# Tuning a helical minibinder against ribosomal protein uS10

How does a binder cover a surface that is both greasy and charged? On bacterial uS10, a protein of the small ribosomal subunit, this site spans strands where lysines, arginines and an aspartate lie beside hydrophobic side chains, along with a proline-rich loop. A partner has to bury the nonpolar parts without stranding the charges away from water.

Target sequence: MATQKIRIRLKAYDSKLLDQSAGEIVETAKRTGAKVAGPIPLPTRINKFTVLRSPHVDKKSREQFEIRTHKRLLDILEPTQQTLDALMKLDLSAGVDVEIKS

Starting binder, 93 residues: ESSEERAERLLAEFYELARKIKEEDDPDEAIEEAHDVIMEAAETLEPEVAVDFLRKAGDIIIELGGKMLGEPLVKDLIKLGGEEEALEFLRKY

A model of the two together, with the target as the first chain:
């Protein structure tokens, strides 16, 4: 198969699920004869928003919330056909977003 | 291009990428490119030259940015026989 690496970006709101999913991908790649670089942490994206508790009275009753998106970068080096097949069958948690980059 | 010349080019590239990582609001691509530079150095430079490159790249990480690249840097140093350089980086990191 091609000698090009497979670059994977993983995103999740839950960093423990993210690390678990990254570990599953790493183990699968290694088991099938591929080499792995990473996972390395990418900067966490923080989205902030404000909600008023009382729309009519007191601006000091505002609440601030944030949503953190954790990210990891993972490279699969020298993937074999077995590697590709196993990754396609891999069952990752629903809370983890996977993006394949080239 | 000699190993030493490639190392100089890669180090200059790594420096600029570390600056981008520090300065940009969304540095993900710069991080990815910097990781590629580390991998190229480890794979294509002669071992002694690669260790020197990685030591210098570690100093750049400490000075500017790219802390997420510390683990791959250390792994490559150890693989190439640069255990002392890896320990020195970890003490600063």
């Amino acid at each position: 198969m091609a000698t090009q690496k497979i670059r994977i970006r993983l995103k999740a709101y839950d960093s423990k699920l993210l690390d678990q999913s990254a570990g599953e991908i790493v183990e699968t790649a290694k088991r099938t004869g591929a080499k792995v670089a990473g996972p390395i942490p990418l900067p966490t994206r923080i989205n902030k928003f404000t909600v008023l508790r009382s729309p009519h009275v007191d601006k000091k009753s505002r609440e601030q919330f944030e949503i953190r998106t954790h990210k990891r970068l993972l490279d699969i080096l020298e993937p074999t056909q077995q590697t590709l097949d196993a990754l396609m069958k891999l069952d990752l948690s629903a809370g983890v977003d996977v993006e394949i980059k080239s | 291009e000699s190993s030493e010349e490639r190392a100089e080019r890669l180090l200059a590239e790594f420096y600029e990428l570390a600056r981008k990582i520090k300065e940009e609001d969304d540095p993900d691509e710069a991080i990815e490119e910097a990781h590629d530079v580390i991998m190229e150095a480890a794979e294509t430079l002669e071992p002694e030259v690669a260790v020197d490159f990685l030591r210098k790249a570690g100093d750049i990480i400490i000075e500017l940015g790219g802390k997420m690249l510390g683990e791959p840097l250390v792994k490559d140093l150890i693989k190439l026989g640069g255990e002392e350089e890896a320990l020195e980086f970890l003490r600063k990191y």

All structures and mutational effects here were computed, not measured. Each mutant was made from the best design so far, called the parent, and compared with it. Mutations always refer to the binder.

## 1. H35F, P72L and D76N

His35, on helix 2, grazed the target's Arg7, Ala37, Ile40, Leu73 and Asp75. On helix 4, Pro72 rested against target Ile40, while Asp76 had no lasting contact.

The combination was predicted to be beneficial and became the parent. Phe35 packed against the residues that histidine had only brushed, Leu72 lightly touched target Gly38 and Ile40, and Asn76 stayed clear. Better filling of the hydrophobic patch is a plausible reason, though no single mutation can take the credit.

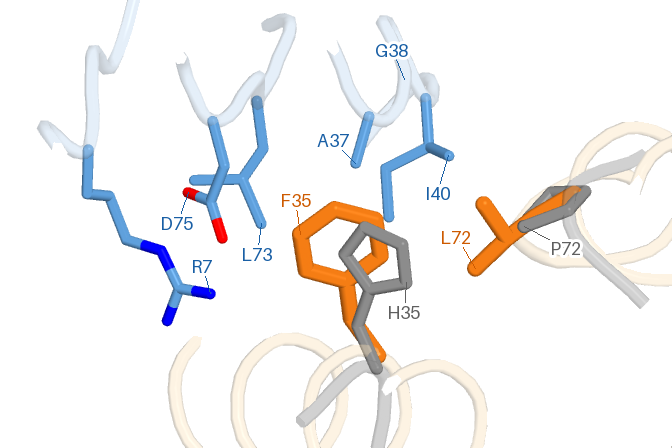
H35F and P72L, with old side chains in gray, new ones in orange and target residues, including Ala37, Ile40 and Leu73, in blue. The close-ups each come from a single predicted structure, whose polar contacts are dashed; a bond that most other predictions lack is treated as absent in the text.

## 2. D36E, K67W and K75Y

Asp36, on helix 2, formed salt bridges with target Lys5 and Arg7, close to the like charge of target Asp75. On helix 4, Lys67 and Lys75 skimmed target Pro41 and Gly38, respectively.

This mutant ranked far worse and could not be placed reliably on the target. The longer acid or either new aromatic ring might have been responsible.

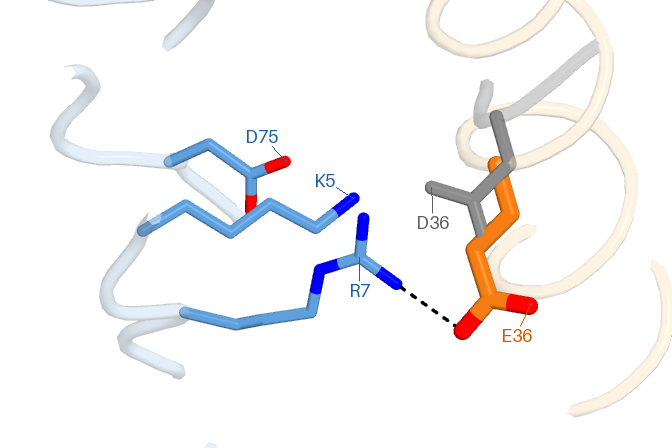
D36E beside target Lys5, Arg7 and Asp75.

## 3. L69Q

Leu69, on helix 4, made only glancing contact with target Ile40.

Glutamine was predicted to be highly deleterious, leaving the binding geometry uncertain. So small a contact hardly explains this; leucine may instead support the binder's own hydrophobic packing.

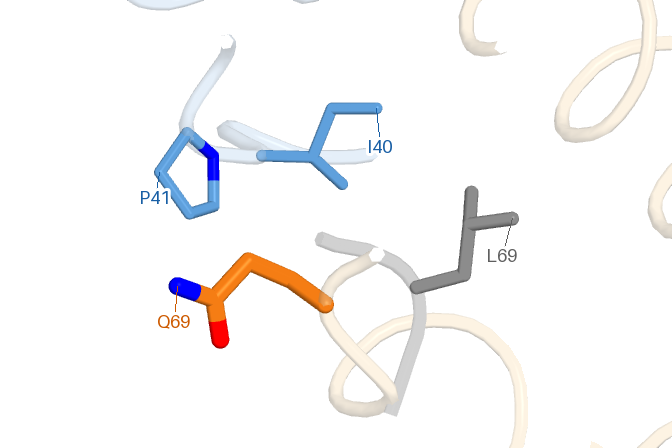
L69Q overlaid on the parent's pose, near target Ile40 and Pro41.

## 4. K67A, M68A and L69A

Of these helix 4 neighbors, Met68 lay against target Pro43, while Lys67 and Leu69 brushed target Pro41 and Ile40.

Trimming all three was expected to reduce affinity sharply, and no dependable complex emerged. Alanines probably left too little bulk to support this stretch against the target's loop.

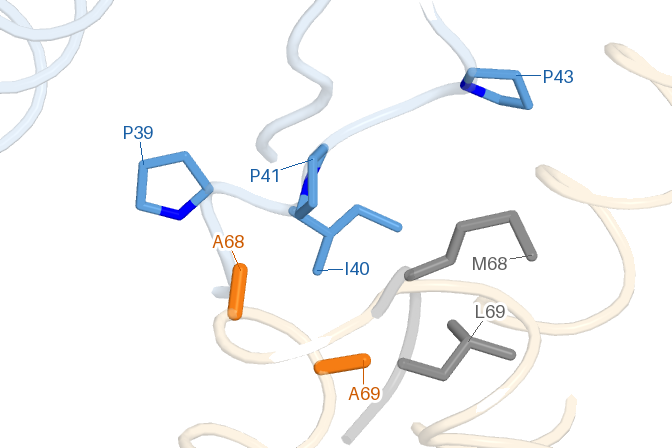
M68A and L69A overlaid on the parent's pose, with target Ile40, Pro41 and Pro43.

## 5. D28E, F35M and D36W

Along helix 2, Asp28 paired with target Lys71, Phe35 covered the hydrophobic patch, and Asp36 bridged target Lys5 and Arg7.

The mutant ranked far below the parent, with no trustworthy placement. Losing both an acid and the phenyl ring could have hurt, but the three effects cannot be separated.

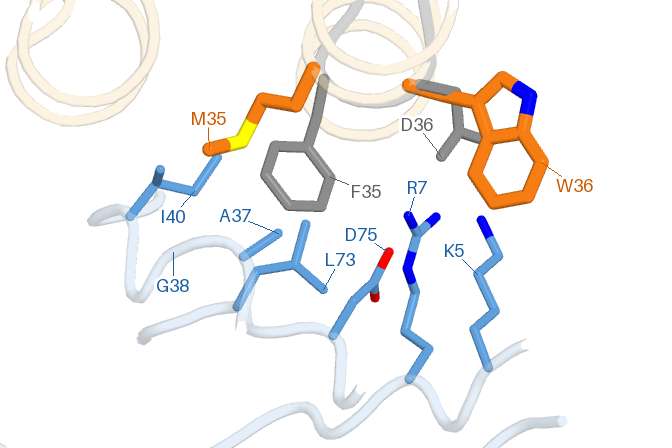
D36W and F35M overlaid on the parent's pose, near target Lys5, Arg7, Ile40 and Leu73.

## 6. D28E, E32Q and L69K

Glu32, on helix 2, formed salt bridges with target Arg7 and Arg9 and leaned on target Leu73. Asp28 paired with target Lys71, and Leu69 grazed target Ile40.

Together the mutations were predicted to be very harmful, and the pose was unresolved. Neutralizing an acid and adding a lysine may suit this basic surface poorly, and the binder also lost Leu69 again.

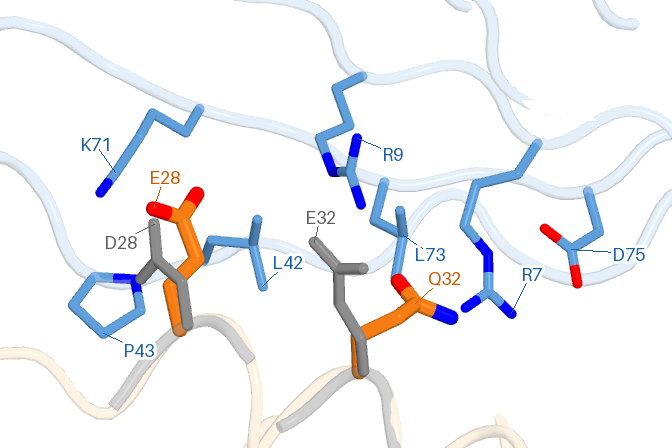
E32Q and D28E overlaid on the parent's pose, with target Arg7, Arg9 and Lys71.

## 7. E32W, M39A and K67W

Glu32 engaged the two target arginines, Met39 on helix 2 sat against target Ala37, and Lys67 just reached target Pro41.

This set was predicted to weaken binding greatly and gave no convincing arrangement. Tryptophan cannot replace glutamate's salt bridges, which is one possible cause among several.

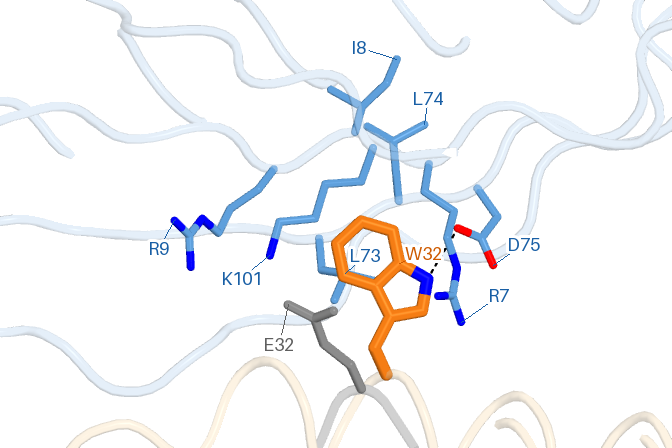
E32W near target Arg7, Arg9 and Leu73.

## 8. F35W

Phe35 was nestled against target Arg7, Ala37, Ile40, Leu73 and Asp75.

Tryptophan ranked worse. It gave up target Arg7, although it reached target Gly38 and Leu74 and hydrogen-bonded to target Asp75. The larger ring may have fitted less comfortably, since extra contacts need not mean a better fit.

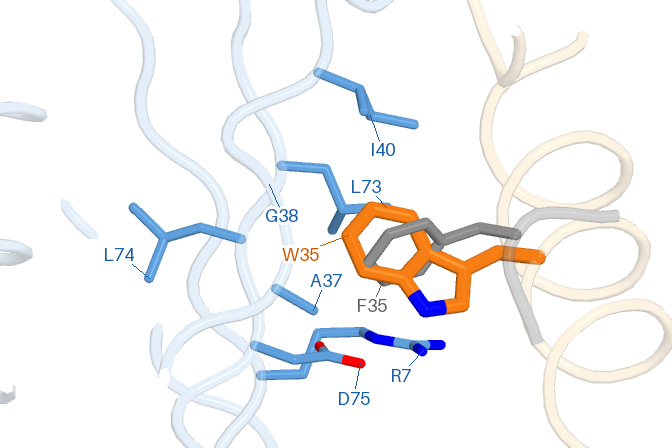
F35W among target Ala37, Gly38, Ile40, Leu73, Leu74 and Asp75.

## 9. E43M

Glu43, farther along helix 2, had only a faint contact with target Leu77.

Methionine was expected to reduce affinity. The contact stayed just as faint, so the mutation may have sacrificed useful negative charge without burying anything in return.

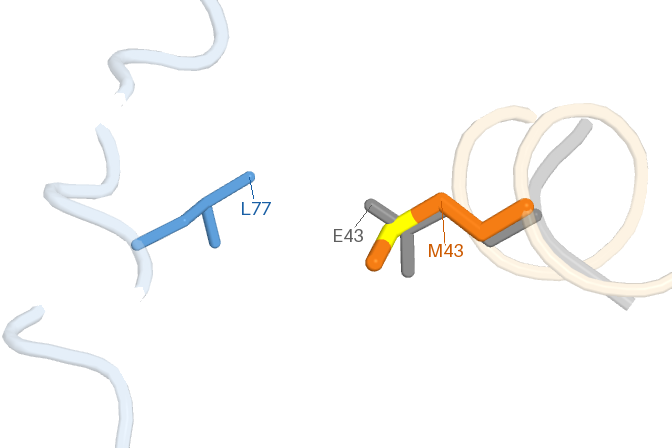
E43M beside target Leu77.

## 10. G66A

Gly66 sat in the loop just before helix 4, with no persistent target contact.

Alanine was predicted to be highly beneficial, and this mutant became the parent. Ala66 also stayed off the target, but Met68 shifted from target Pro43 to Pro41, and Phe35 stopped packing against target Arg7. These changes do not readily explain the gain. Alanine restricts the backbone more than glycine and may have steadied the start of helix 4.

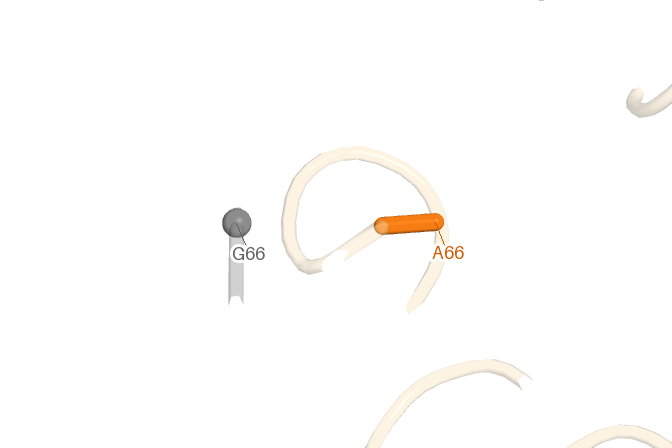
G66A with the old binder overlaid on the new pose and no target residue close enough to draw.

## 11. D28Y

Asp28 still held its salt bridge with target Lys71.

Tyrosine ranked far worse. It lay against target Leu42, Pro43 and Lys71 and hydrogen-bonded to that proline's backbone, while the binder's Pro27 lost its contact there. The new interactions apparently could not make up for that loss and the missing charge pair.

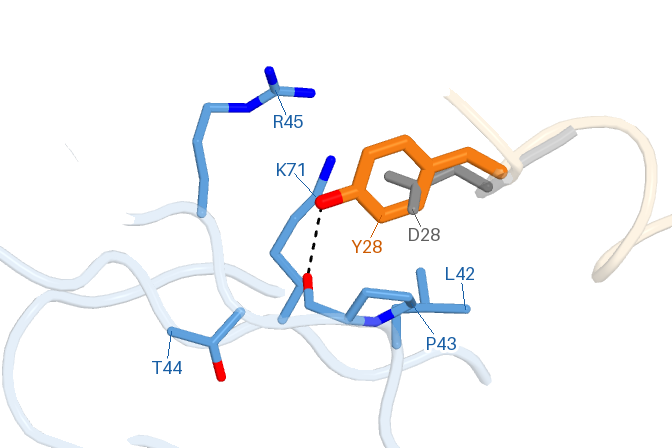
D28Y with target Leu42, Pro43 and Lys71.

## 12. P27V, D36E and M68R

Pro27, in the loop before helix 2, rested on target Pro43, and Met68 on target Pro41. Asp36 paired with target Lys5 and Arg7.

The trio was predicted to be strongly deleterious, with no reliable binding mode. Disturbing both nonpolar contacts with the target's loop could explain this, as could lengthening the acid.

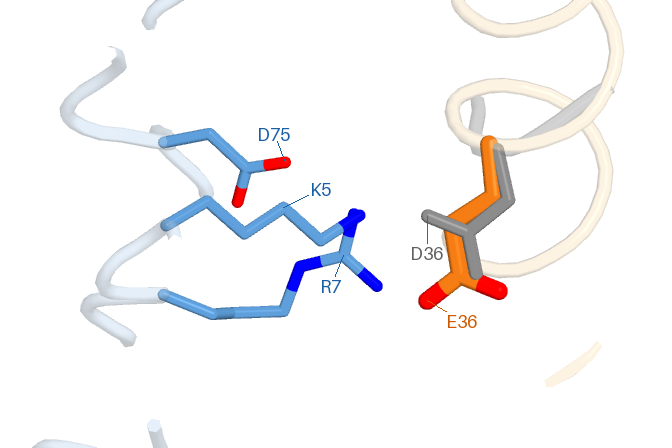
D36E overlaid on the parent's pose, near target Lys5, Arg7 and Asp75.

## 13. F35M

In this parent, Phe35 covered target Ala37, Ile40, Leu73 and Asp75.

Methionine was predicted to weaken binding substantially, despite touching the same residues. Taken with the tryptophan result, this suggests that the patch prefers a rigid ring of phenylalanine's size.

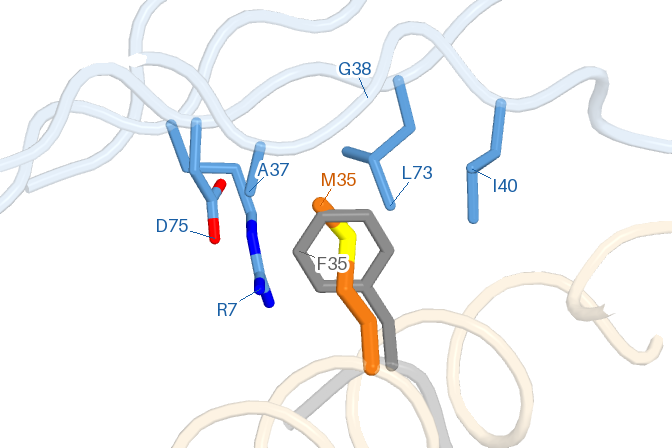
F35M facing target Ala37, Ile40, Leu73 and Asp75.

## 14. P27K

The binder's Pro27 lay against the target's Pro43.

With lysine there, the design ranked much worse. The contact survived, so the cause may be a loss of proline's backbone rigidity or the addition of positive charge near a basic target.

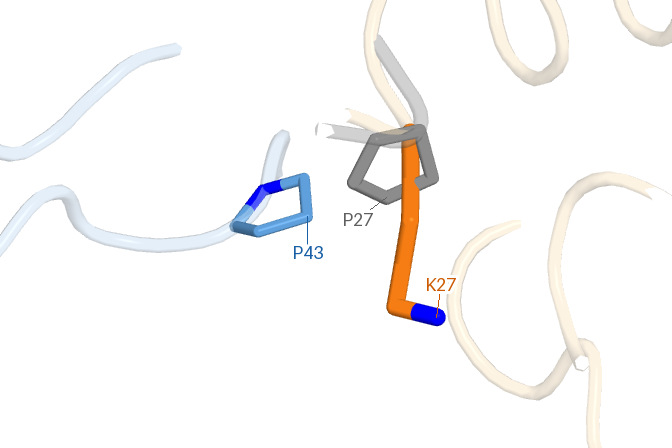
P27K beside target Pro43.

## 15. M68I

Met68 reached from helix 4 to target Pro41.

Isoleucine was expected to reduce affinity markedly. Yet it contacted target Pro41, Leu42 and Pro43, while Phe35 gained packing with target Arg7 and Leu72 with target Ile40. The contacts do not account for the loss; a β-branched side chain may suit this helix less well than flexible methionine.

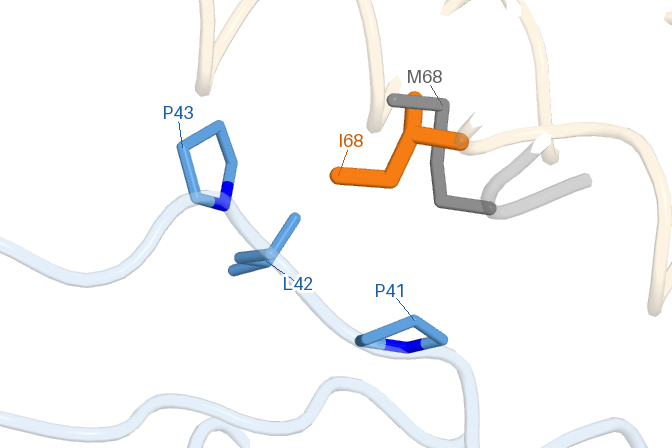
M68I against target Pro41, Leu42 and Pro43.

## 16. F35W, M39R and V51I

Phe35 occupied the hydrophobic patch, Met39 touched target Ala37, and Val51, on helix 3, had no stable target contact.

The combination was predicted to be very harmful. Trp35 again spread to target Gly38 and Leu74, and Arg39 paired with target Asp75 but sat near the positive target Lys5 and Arg7. Glu32 lost its bridge to that arginine, and Pro27 and Met68 lost their proline contacts. Charge repulsion may have compounded an oversized ring.

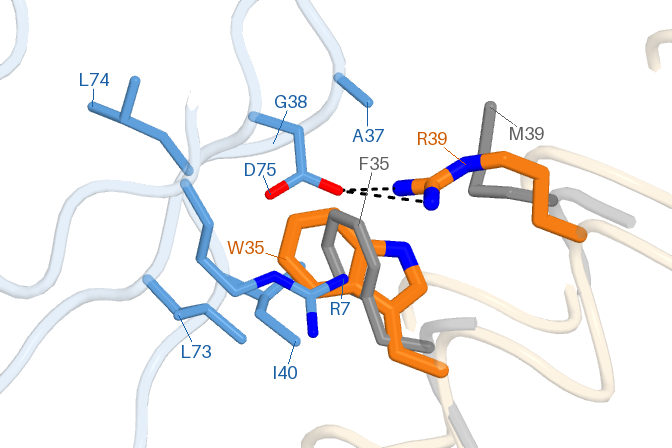
F35W and M39R near target Arg7, Ala37, Ile40 and Asp75.

## 17. E43V

Glu43 again only skimmed target Leu77.

Valine ranked far below the parent and made no steady contact. Like methionine, it removed a negative charge, and its low helix propensity may have added to the cost.

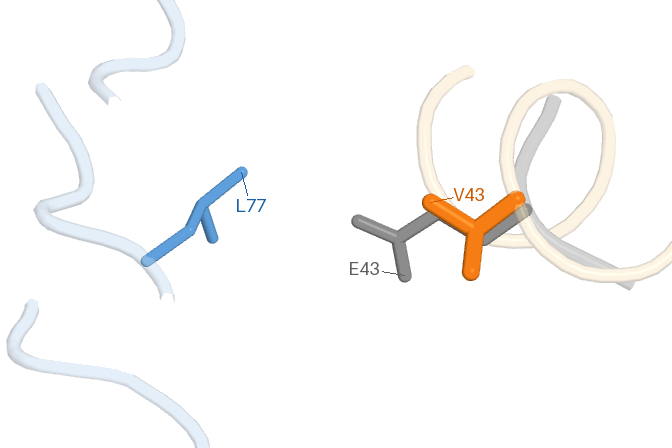
E43V near target Leu77.

## 18. K75Q

The binder's Lys75, on helix 4, lightly touched target Gly38.

Glutamine was predicted to strengthen binding and was kept. It hydrogen-bonded to the backbone of target Gly38, and Leu72 settled against target Ala37. A neutral amide probably suits this exposed backbone better than a long, charged side chain.

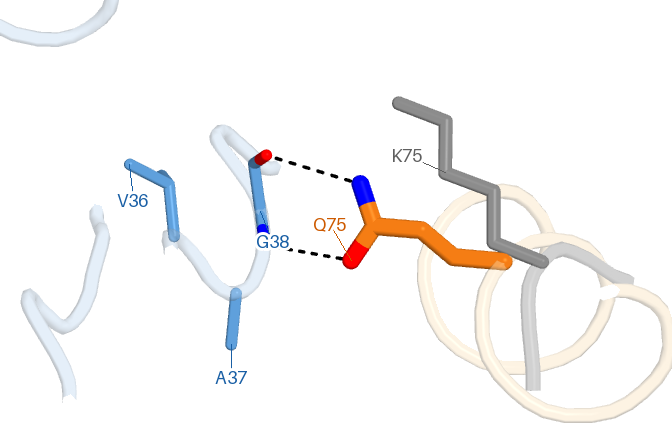
K75Q with target Val36, Ala37 and Gly38.

## What uS10 wants from a binder

The best design was mutant 18, carrying H35F, G66A, P72L, K75Q and D76N. It ranked far better than the start, and its interface was predicted with confidence.

Final sequence: ESSEERAERLLAEFYELARKIKEEDDPDEAIEEAFDVIMEAAETLEPEVAVDFLRKAGDIIIELGAKMLGELLVQNLIKLGGEEEALEFLRKY

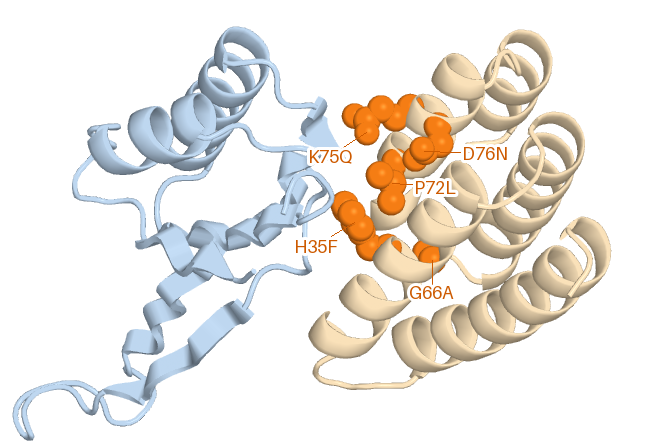
The final complex, with the target in pale blue, the binder in pale orange and side chains that differ from the start as orange spheres.

The predictions favor a row of acids on helix 2: Asp28 for target Lys71, Glu32 for target Arg7 and Arg9, and Asp36 for target Lys5 and Arg7, although the latter two acids were never mutated alone. Beside them, they favor Phe35 on the target's Ala37, Ile40 and Leu73, with nonpolar Met39 and Leu72 also covering that alanine. Pro27, Ile31 and Met68 give the target's Pro41–Pro43 stretch a hydrophobic partner, and Gln75 offers an amide to the backbone of target Gly38.

Outside the main contacts, the predictions favor Ala66, Leu69 and Glu43, perhaps for shape and overall charge. They argue against trading interface acids for aromatic rings, adding positive charge near the target's basic residues, replacing Phe35 with something larger or floppier, and placing β-branched side chains at binder positions 43 or 68.